# Fitting a minibinder to a Bradyrhizobium acetyltransferase

The target was a GNAT family acetyltransferase from Bradyrhizobium, or possibly one domain of it. The site comprised an exposed strand edge, a neighbouring hydrophobic surface and an acidic loop.

Target sequence: MPGWGRFDDDELIGIIAFHDDWVEQLYVLPGAQGRGVGTELLDVAKGAFERLELWTFQRNSPARRFYEARGFALVEQTDVARNEEREPDARYLWTCKPLDLRPTVV

Starting minibinder, 73 residues: GELVKFRLKPPPASRAEMRANVRFLRLVIRMLEEMIEQMPEDDEAQRRRLERFIREARRNIAEWRALIRRSRR

Modelled complex:
Amino acid sequence: MPGWGRFDDDELIGIIAFHDDWVEQLYVLPGAQGRGVGTELLDVAKGAFERLELWTFQRNSPARRFYEARGFALVEQTDVARNEEREPDARYLWTCKPLDLRPTVV
Amino acid sequence: GELVKFRLKPPPASRAEMRANVRFLRLVIRMLEEMIEQMPEDDEAQRRRLERFIREARRNIAEWRALIRRSRR
Repeated sequence: MPGWGRFDDDELIGIIAFHDDWVEQLYVLPGAQGRGVGTELLDVAKGAFERLELWTFQRNSPARRFYEARGFALVEQTDVARNEEREPDARYLWTCKPLDLRPTVV
Repeated sequence: GELVKFRLKPPPASRAEMRANVRFLRLVIRMLEEMIEQMPEDDEAQRRRLERFIREARRNIAEWRALIRRSRR
């Protein structure tokens, strides 16, 4: 499962980890939030795949706003307490321009 | 600021790459521990998620170290 870390000087301030086209982990230190670190890390995954999926807790409003602002769409909600945290989950999907039909000039 | 690639689970890699990845995962654990220290006390579900990731990272470090040990010649 590959991942990437963002450093500020010698301090690791954010990470992303993904398995195939699933974002498994995306974390940014609170002191580094609002500086585009999360977007930069997410763009690494978007550059590698034509679609991405992830789960985040339904009540994690900051994370949900972050993903929605960056082109992710809510595709599933569940109250199934099968995650280890026993927390209602939300599944998000991003796709790379699925309807972009670029003309070829003849 | 630099982006650095790492791997959570072991793939085939040189001994040097395996050692570097272990060092990186230890930095990841330190970062996650700092996030937990800075969290609101009432965000228990997110705390448990971060703690689970730390346990996973420690387990994966042990797997990397075992591979390093078995590759010693």

The binder paired its own strand with the target's strand edge, laid its first helix across target Leu12, Ile15, Tyr27 and Leu29, and reached target Phe57, Glu84 and Glu85 with its second helix. Structures and binding outcomes were all computed, and nothing was measured. Each variant was made from the best design so far, called the baseline, and compared with it.

## The paired strand and the helices beside it

In this binder, Glu2Tyr + Phe24Met was predicted to boost binding. Tyr2 kept the backbone hydrogen bond to target Phe7, while its ring settled against that residue and it gained a hydrogen bond to target Asp10, an unsuitable partner for glutamate. Met24 still touched target Phe7 and Leu12, though no longer Gly5. Either swap may have helped, and both entered the baseline.

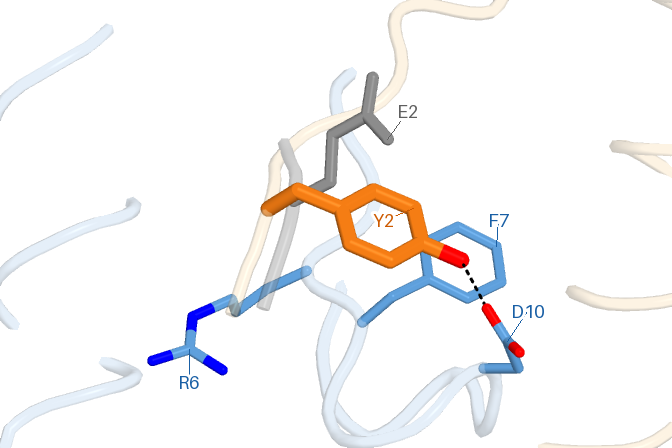
Glu2Tyr, with the old side chain in gray, the new one in orange, and target Arg6, Phe7 and Asp10 in blue. In every panel, a dashed line is a polar contact in that particular model; a bond that most other predictions lack is treated as absent in the text.

Predicted binding strength for Met35His + Ala45Val was far lower than for the baseline. Met35 had rested on target Tyr27, Val28 and Leu29, whereas the more polar histidine reached only Pro30. Val45 kept target Phe57 and Glu85 but lost Glu87. Uncovering the hydrophobic patch was a plausible cause, although the bulkier valine may have contributed. Neither swap was kept.

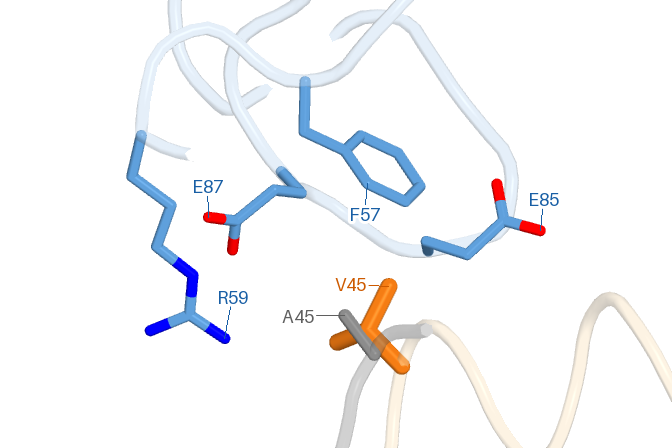
Ala45Val beside target Phe57, Arg59, Glu85 and Glu87.

The Tyr2Thr + Leu3Met variant, modelled with the target, seemed no different as a binder, so the baseline stayed. Thr2 preserved the backbone pairing but gave up the side-chain contacts with target Phe7 and Asp10. Met3 touched target Trp4 and Arg6, as leucine had, and also reached Leu41. A gain may have offset a loss, or neither may have mattered much.

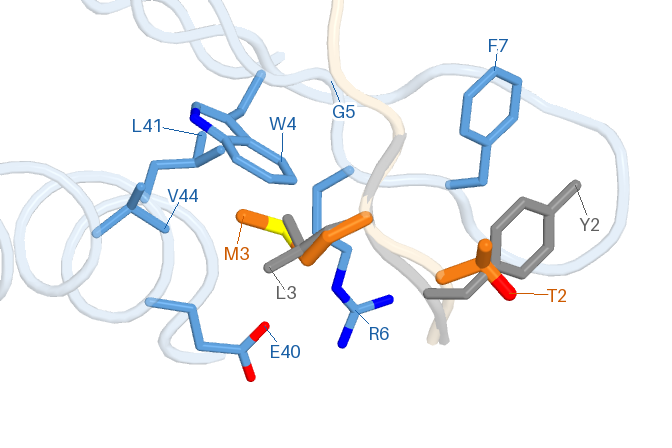
Tyr2Thr + Leu3Met near target Trp4, Arg6, Phe7 and Leu41.

Next came Phe6Asp + Ala45Tyr, predicted to be a far looser binder than the baseline and set aside. Phe6 had covered target Gly3, Trp4 and Ile15, and Ala45 had sat against target Phe57, Glu85 and Glu87. The variant could not be placed reliably, so its contacts were unknown. A charge on a nonpolar surface or a large ring in alanine's space could each have disrupted the fit.

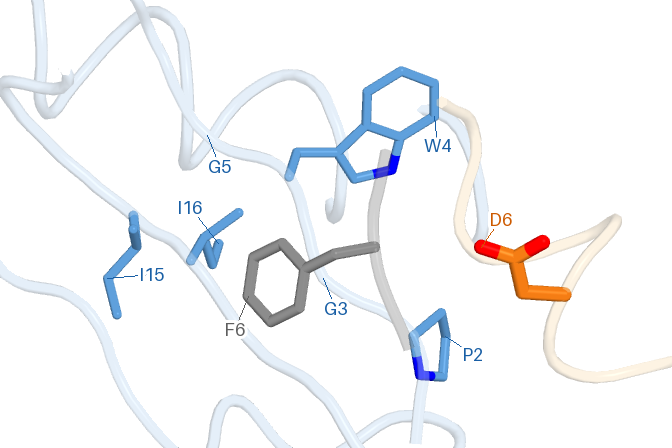
Phe6Asp, with the variant laid onto the baseline's pose, near target Gly3, Trp4 and Ile15.

Versus the baseline, Tyr2Trp + Phe6Leu was predicted to bind worse and was dropped. Trp2 still leaned on target Phe7 but lacked the hydrogen bond to Asp10. Leu6 retained phenylalanine's partners and added target Gly5, while binder Met24 lost target Leu12. The contacts gave no clear cause, though a branched side chain may cover this glycine-rich strand less well than a flat ring.

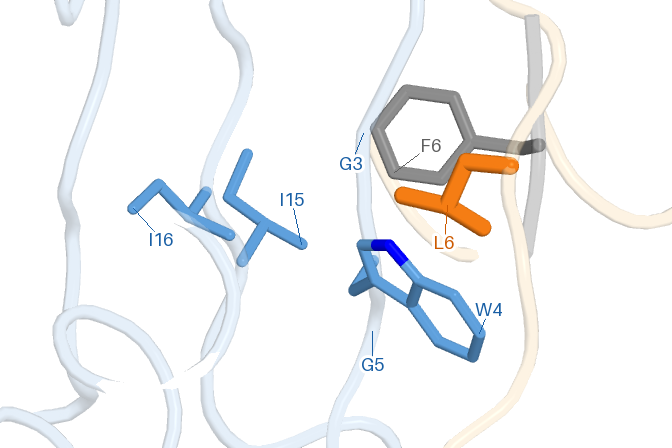
Phe6Leu against target Gly3, Trp4, Gly5 and Ile15.

With Lys5Tyr + Met31Asn, the binder was expected to grip the target far worse, and neither swap was retained. Lys5 had lain along target Trp4, and Met31 had nestled among target Leu12, Ile13, Gly14, Ile15, Tyr27 and Leu29. No dependable arrangement emerged for the variant. Short, polar asparagine probably suited that hydrophobic hollow poorly, but the tyrosine's effect could not be separated.

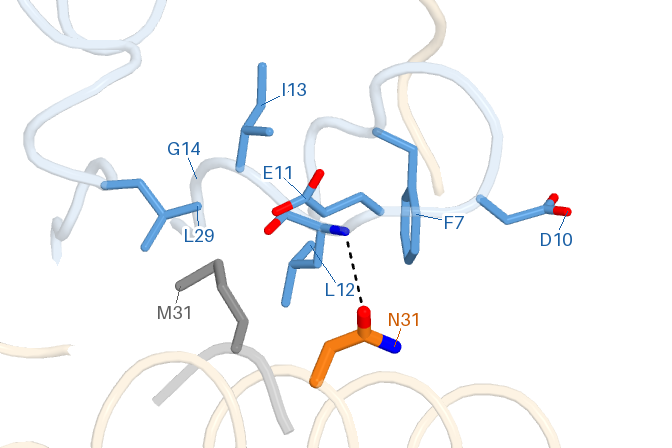
Met31Asn with target Leu12, Ile13, Gly14 and Leu29.

Tyr2Phe + Val4Leu did not appreciably alter predicted binding, and the baseline stood. Phe2 kept its ring on target Phe7 but had no hydroxyl to offer Asp10. Leu4, like valine, paired with the backbone of target Gly5 and touched Phe7. Unless leucine compensated, the hydrogen bond to target Asp10 was probably worth little, as is common for bonds that compete with water.

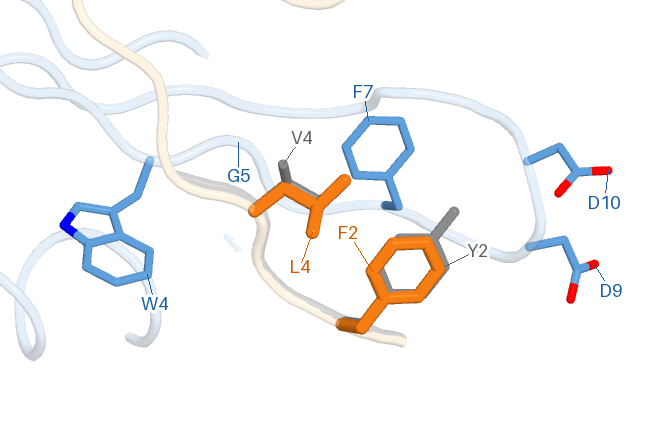
Tyr2Phe + Val4Leu beside target Gly5, Phe7 and Asp10.

## The hydrophobic hollow and the acidic loop

Computed binding strength for Met31Ile + Gln46Asn fell far below the baseline's, and the pair was discarded. Ile31 held target Leu12, Ile13, Gly14 and Leu29 but missed Ile15 and Tyr27. Asn46 touched target Phe57, as glutamine had. Binder Phe6 also lost target Ile15. Isoleucine is hydrophobic but branches near the backbone, so it may have lacked methionine's reach and flexibility.

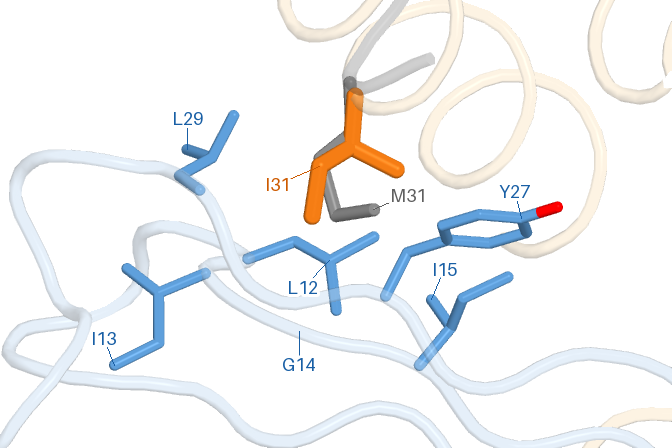
Met31Ile among target Leu12, Ile15, Tyr27 and Leu29.

The Met31Ile + Phe53Tyr variant, modelled in the complex, appeared to be a weaker binder and was not adopted. Ile31 kept target Ile15 this time but again missed Tyr27. Tyr53 retained target Gln25, exchanged Ile15 for Tyr27 and hydrogen-bonded to the backbone of Glu24. Two setbacks sharing Ile31 suggested a preference for methionine, although neither tested that swap alone.

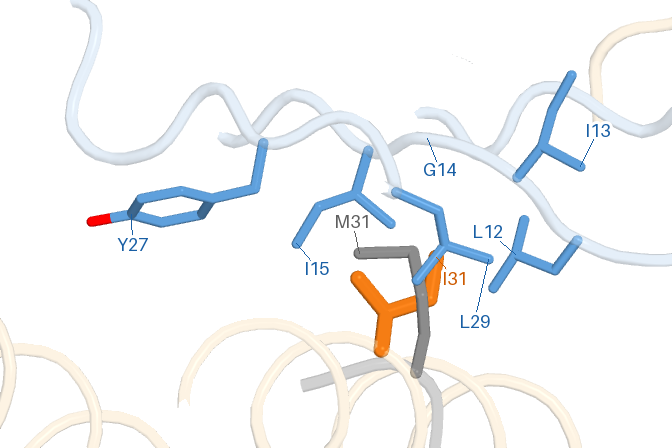
Met31Ile in this pairing, with target Ile13, Gly14, Ile15 and Tyr27.

Val4Ile + Arg52Tyr gave a predicted looser binder, leaving the baseline unchanged. Ile4 reproduced valine's contacts with target Gly5 and Phe7. Arg52 had formed salt bridges with target Glu84 and Glu85, whereas the uncharged tyrosine found no lasting partner. Losing that charge pairing was the likelier cause, despite a new salt bridge between binder Asp43 and target Arg59.

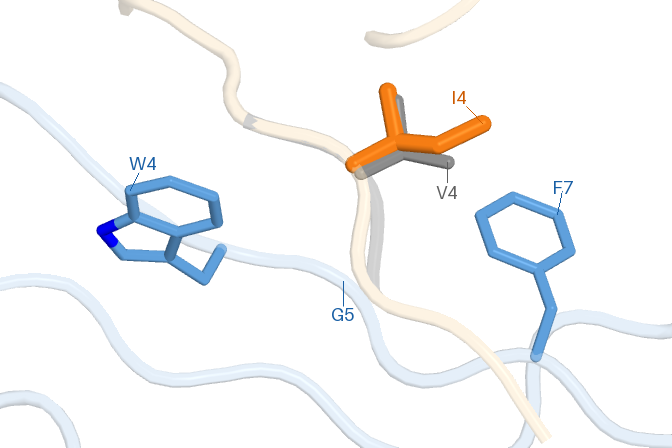
Val4Ile next to target Trp4, Gly5 and Phe7.

## The sheet face and its bordering loops

Against the baseline, Phe6Val + Met24Gln was computed to bind worse and was left behind. Val6 maintained the backbone bond to target Gly3, but its small side chain touched only Trp4. Polar Gln24 let go of target Phe7 and Leu12. Both swaps withdrew nonpolar contact from the sheet, so either could have been responsible.

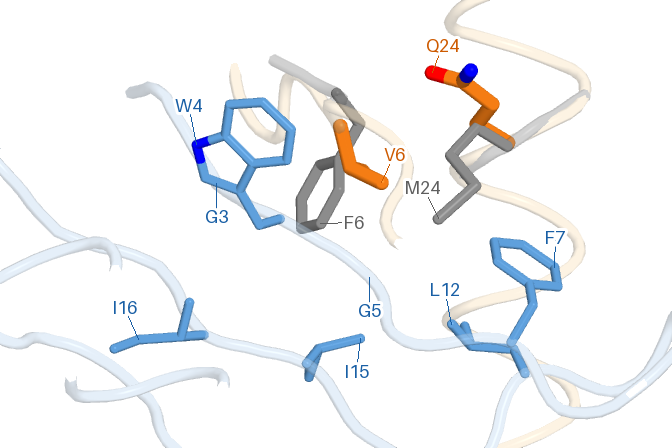
Phe6Val + Met24Gln with target Gly3, Trp4, Phe7, Leu12 and Ile15.

With Phe6Trp + Met35Phe, the binder was predicted to grip better, and this became the baseline. Trp6 kept phenylalanine's contacts, extended to target Ala17 and hydrogen-bonded to the backbone of target Trp4, something an indole can do and a phenyl ring cannot. Phe35 covered target Tyr27, Val28 and Leu29 and added Pro30. Binder Asp42 and Asp43 also engaged target Arg59. Broader coverage by either ring may have explained the gain.

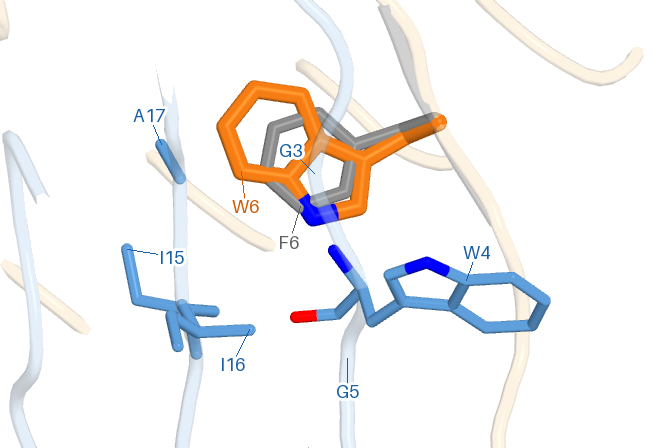
Phe6Trp over target Gly3, Trp4, Ile15 and Ala17.

In the updated binder, Leu8Lys + Arg49Ala reduced predicted binding and was not kept. Lys8 still touched target Met1 but lost the backbone hydrogen bond to it. Ala49 retained contact with target Glu85, without the salt bridge or arginine's reach to Phe57. The links to target Arg59 also vanished. A frayed strand end and a shortened side chain were both plausible costs.

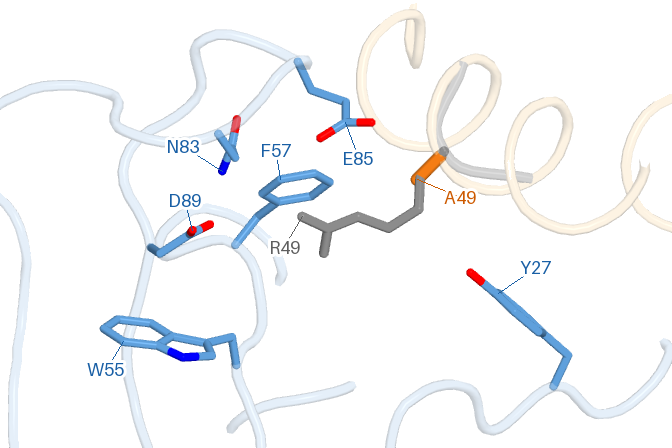
Arg49Ala near target Tyr27, Trp55, Phe57 and Glu85.

Expected binding strength for Tyr2Val + Leu32Ile was lower than for the baseline, which remained in place. Val2 kept only its backbone bond to target Phe7. Ile32 met target Ile15 and Tyr27, just as leucine had, and binder Phe53 lost target Met1. Since Thr2 had shed the same contacts as Val2 without a net penalty, the cause was unclear; isoleucine's branching may have suited the helix less well.

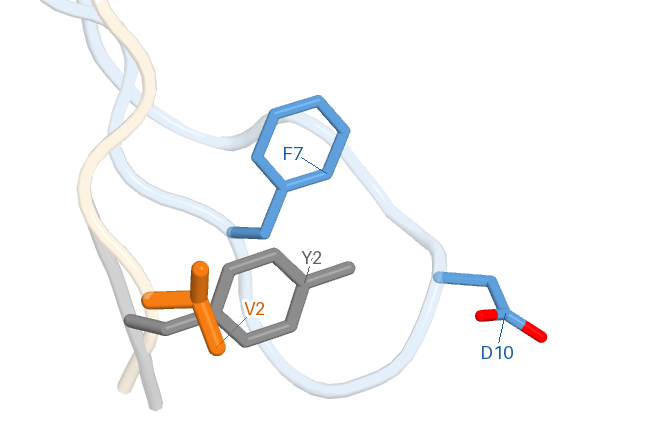
Tyr2Val beside target Phe7 and Asp10.

Modelled on the target, Trp6Leu + Leu32Glu seemed a weaker binder and went no further. Leu6 picked up target Gly5 but surrendered Ala17 and the hydrogen bond to Trp4. Glu32 only grazed target Ile15, Gln25 and Tyr27, where leucine had sat against Ile15 and Tyr27. The result fitted a preference for a ring at binder position 6, though a carboxylate facing nonpolar surface could also have hurt.

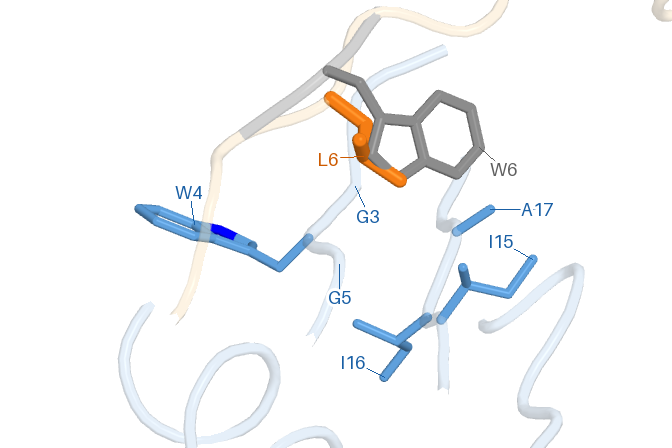
Trp6Leu with target Gly3, Trp4, Gly5, Ile15 and Ala17.

Lys9Glu + Arg49Lys produced a predicted tighter binder, and both swaps were carried forward. Lys9 had lacked a steady partner, whereas Glu9 hydrogen-bonded to the backbone of target Met1. Lys49 still lay against target Phe57 and Glu85 but made no salt bridge. The new bond may have secured the loop after the binder's strand, while length perhaps mattered more than the salt bridge at binder position 49.

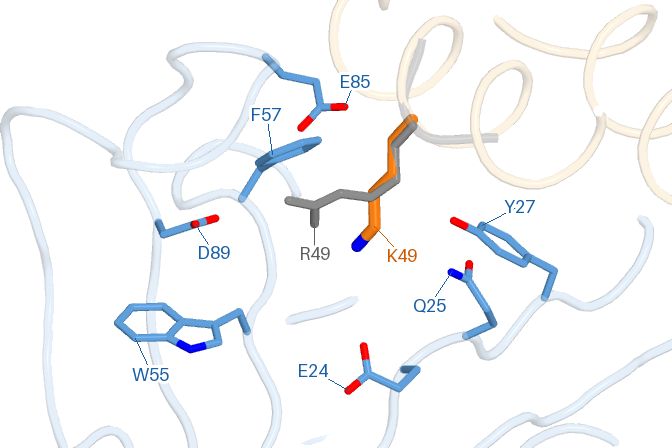
Arg49Lys among target Tyr27, Trp55, Phe57 and Glu85.

## The whole interface

The best design combined Glu2Tyr + Phe6Trp + Lys9Glu + Phe24Met + Met35Phe + Arg49Lys. It was predicted to bind far better than the start, with a confidently modelled interface.

Final sequence: GYLVKWRLEPPPASRAEMRANVRMLRLVIRMLEEFIEQMPEDDEAQRRKLERFIREARRNIAEWRALIRRSRR

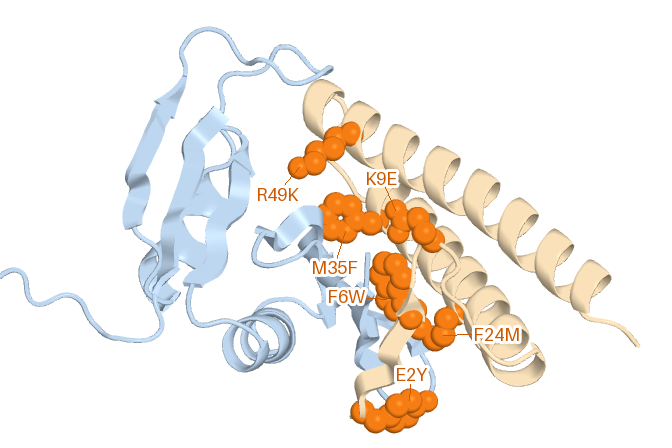
The final complex, with the target in pale blue, the binder in pale orange and side chains changed from the start as orange spheres.

Because swaps came in pairs, preferences at single positions remained inferences. Along the target's strand edge, the predictions favored backbone pairing through binder positions 2, 4, 6 and 8, with a large aromatic at 6 and a hydrogen-bond acceptor at 9. Position 2 accepted tyrosine, phenylalanine or threonine in the combinations tried, and position 4 accepted valine or leucine.

On the binder's first helix, they favored nonpolar side chains: methionine at 24, flexible methionine in the hollow at 31, leucine at 32 and phenylalanine at 35. On the second, they favored long, positive side chains facing the acidic loop, with lysine at 49 and arginine at 52. They argued against polar or charged residues on the hydrophobic face, small or branched replacements at 6 and 31, and stripping positive side chains from beside target Glu84 and Glu85.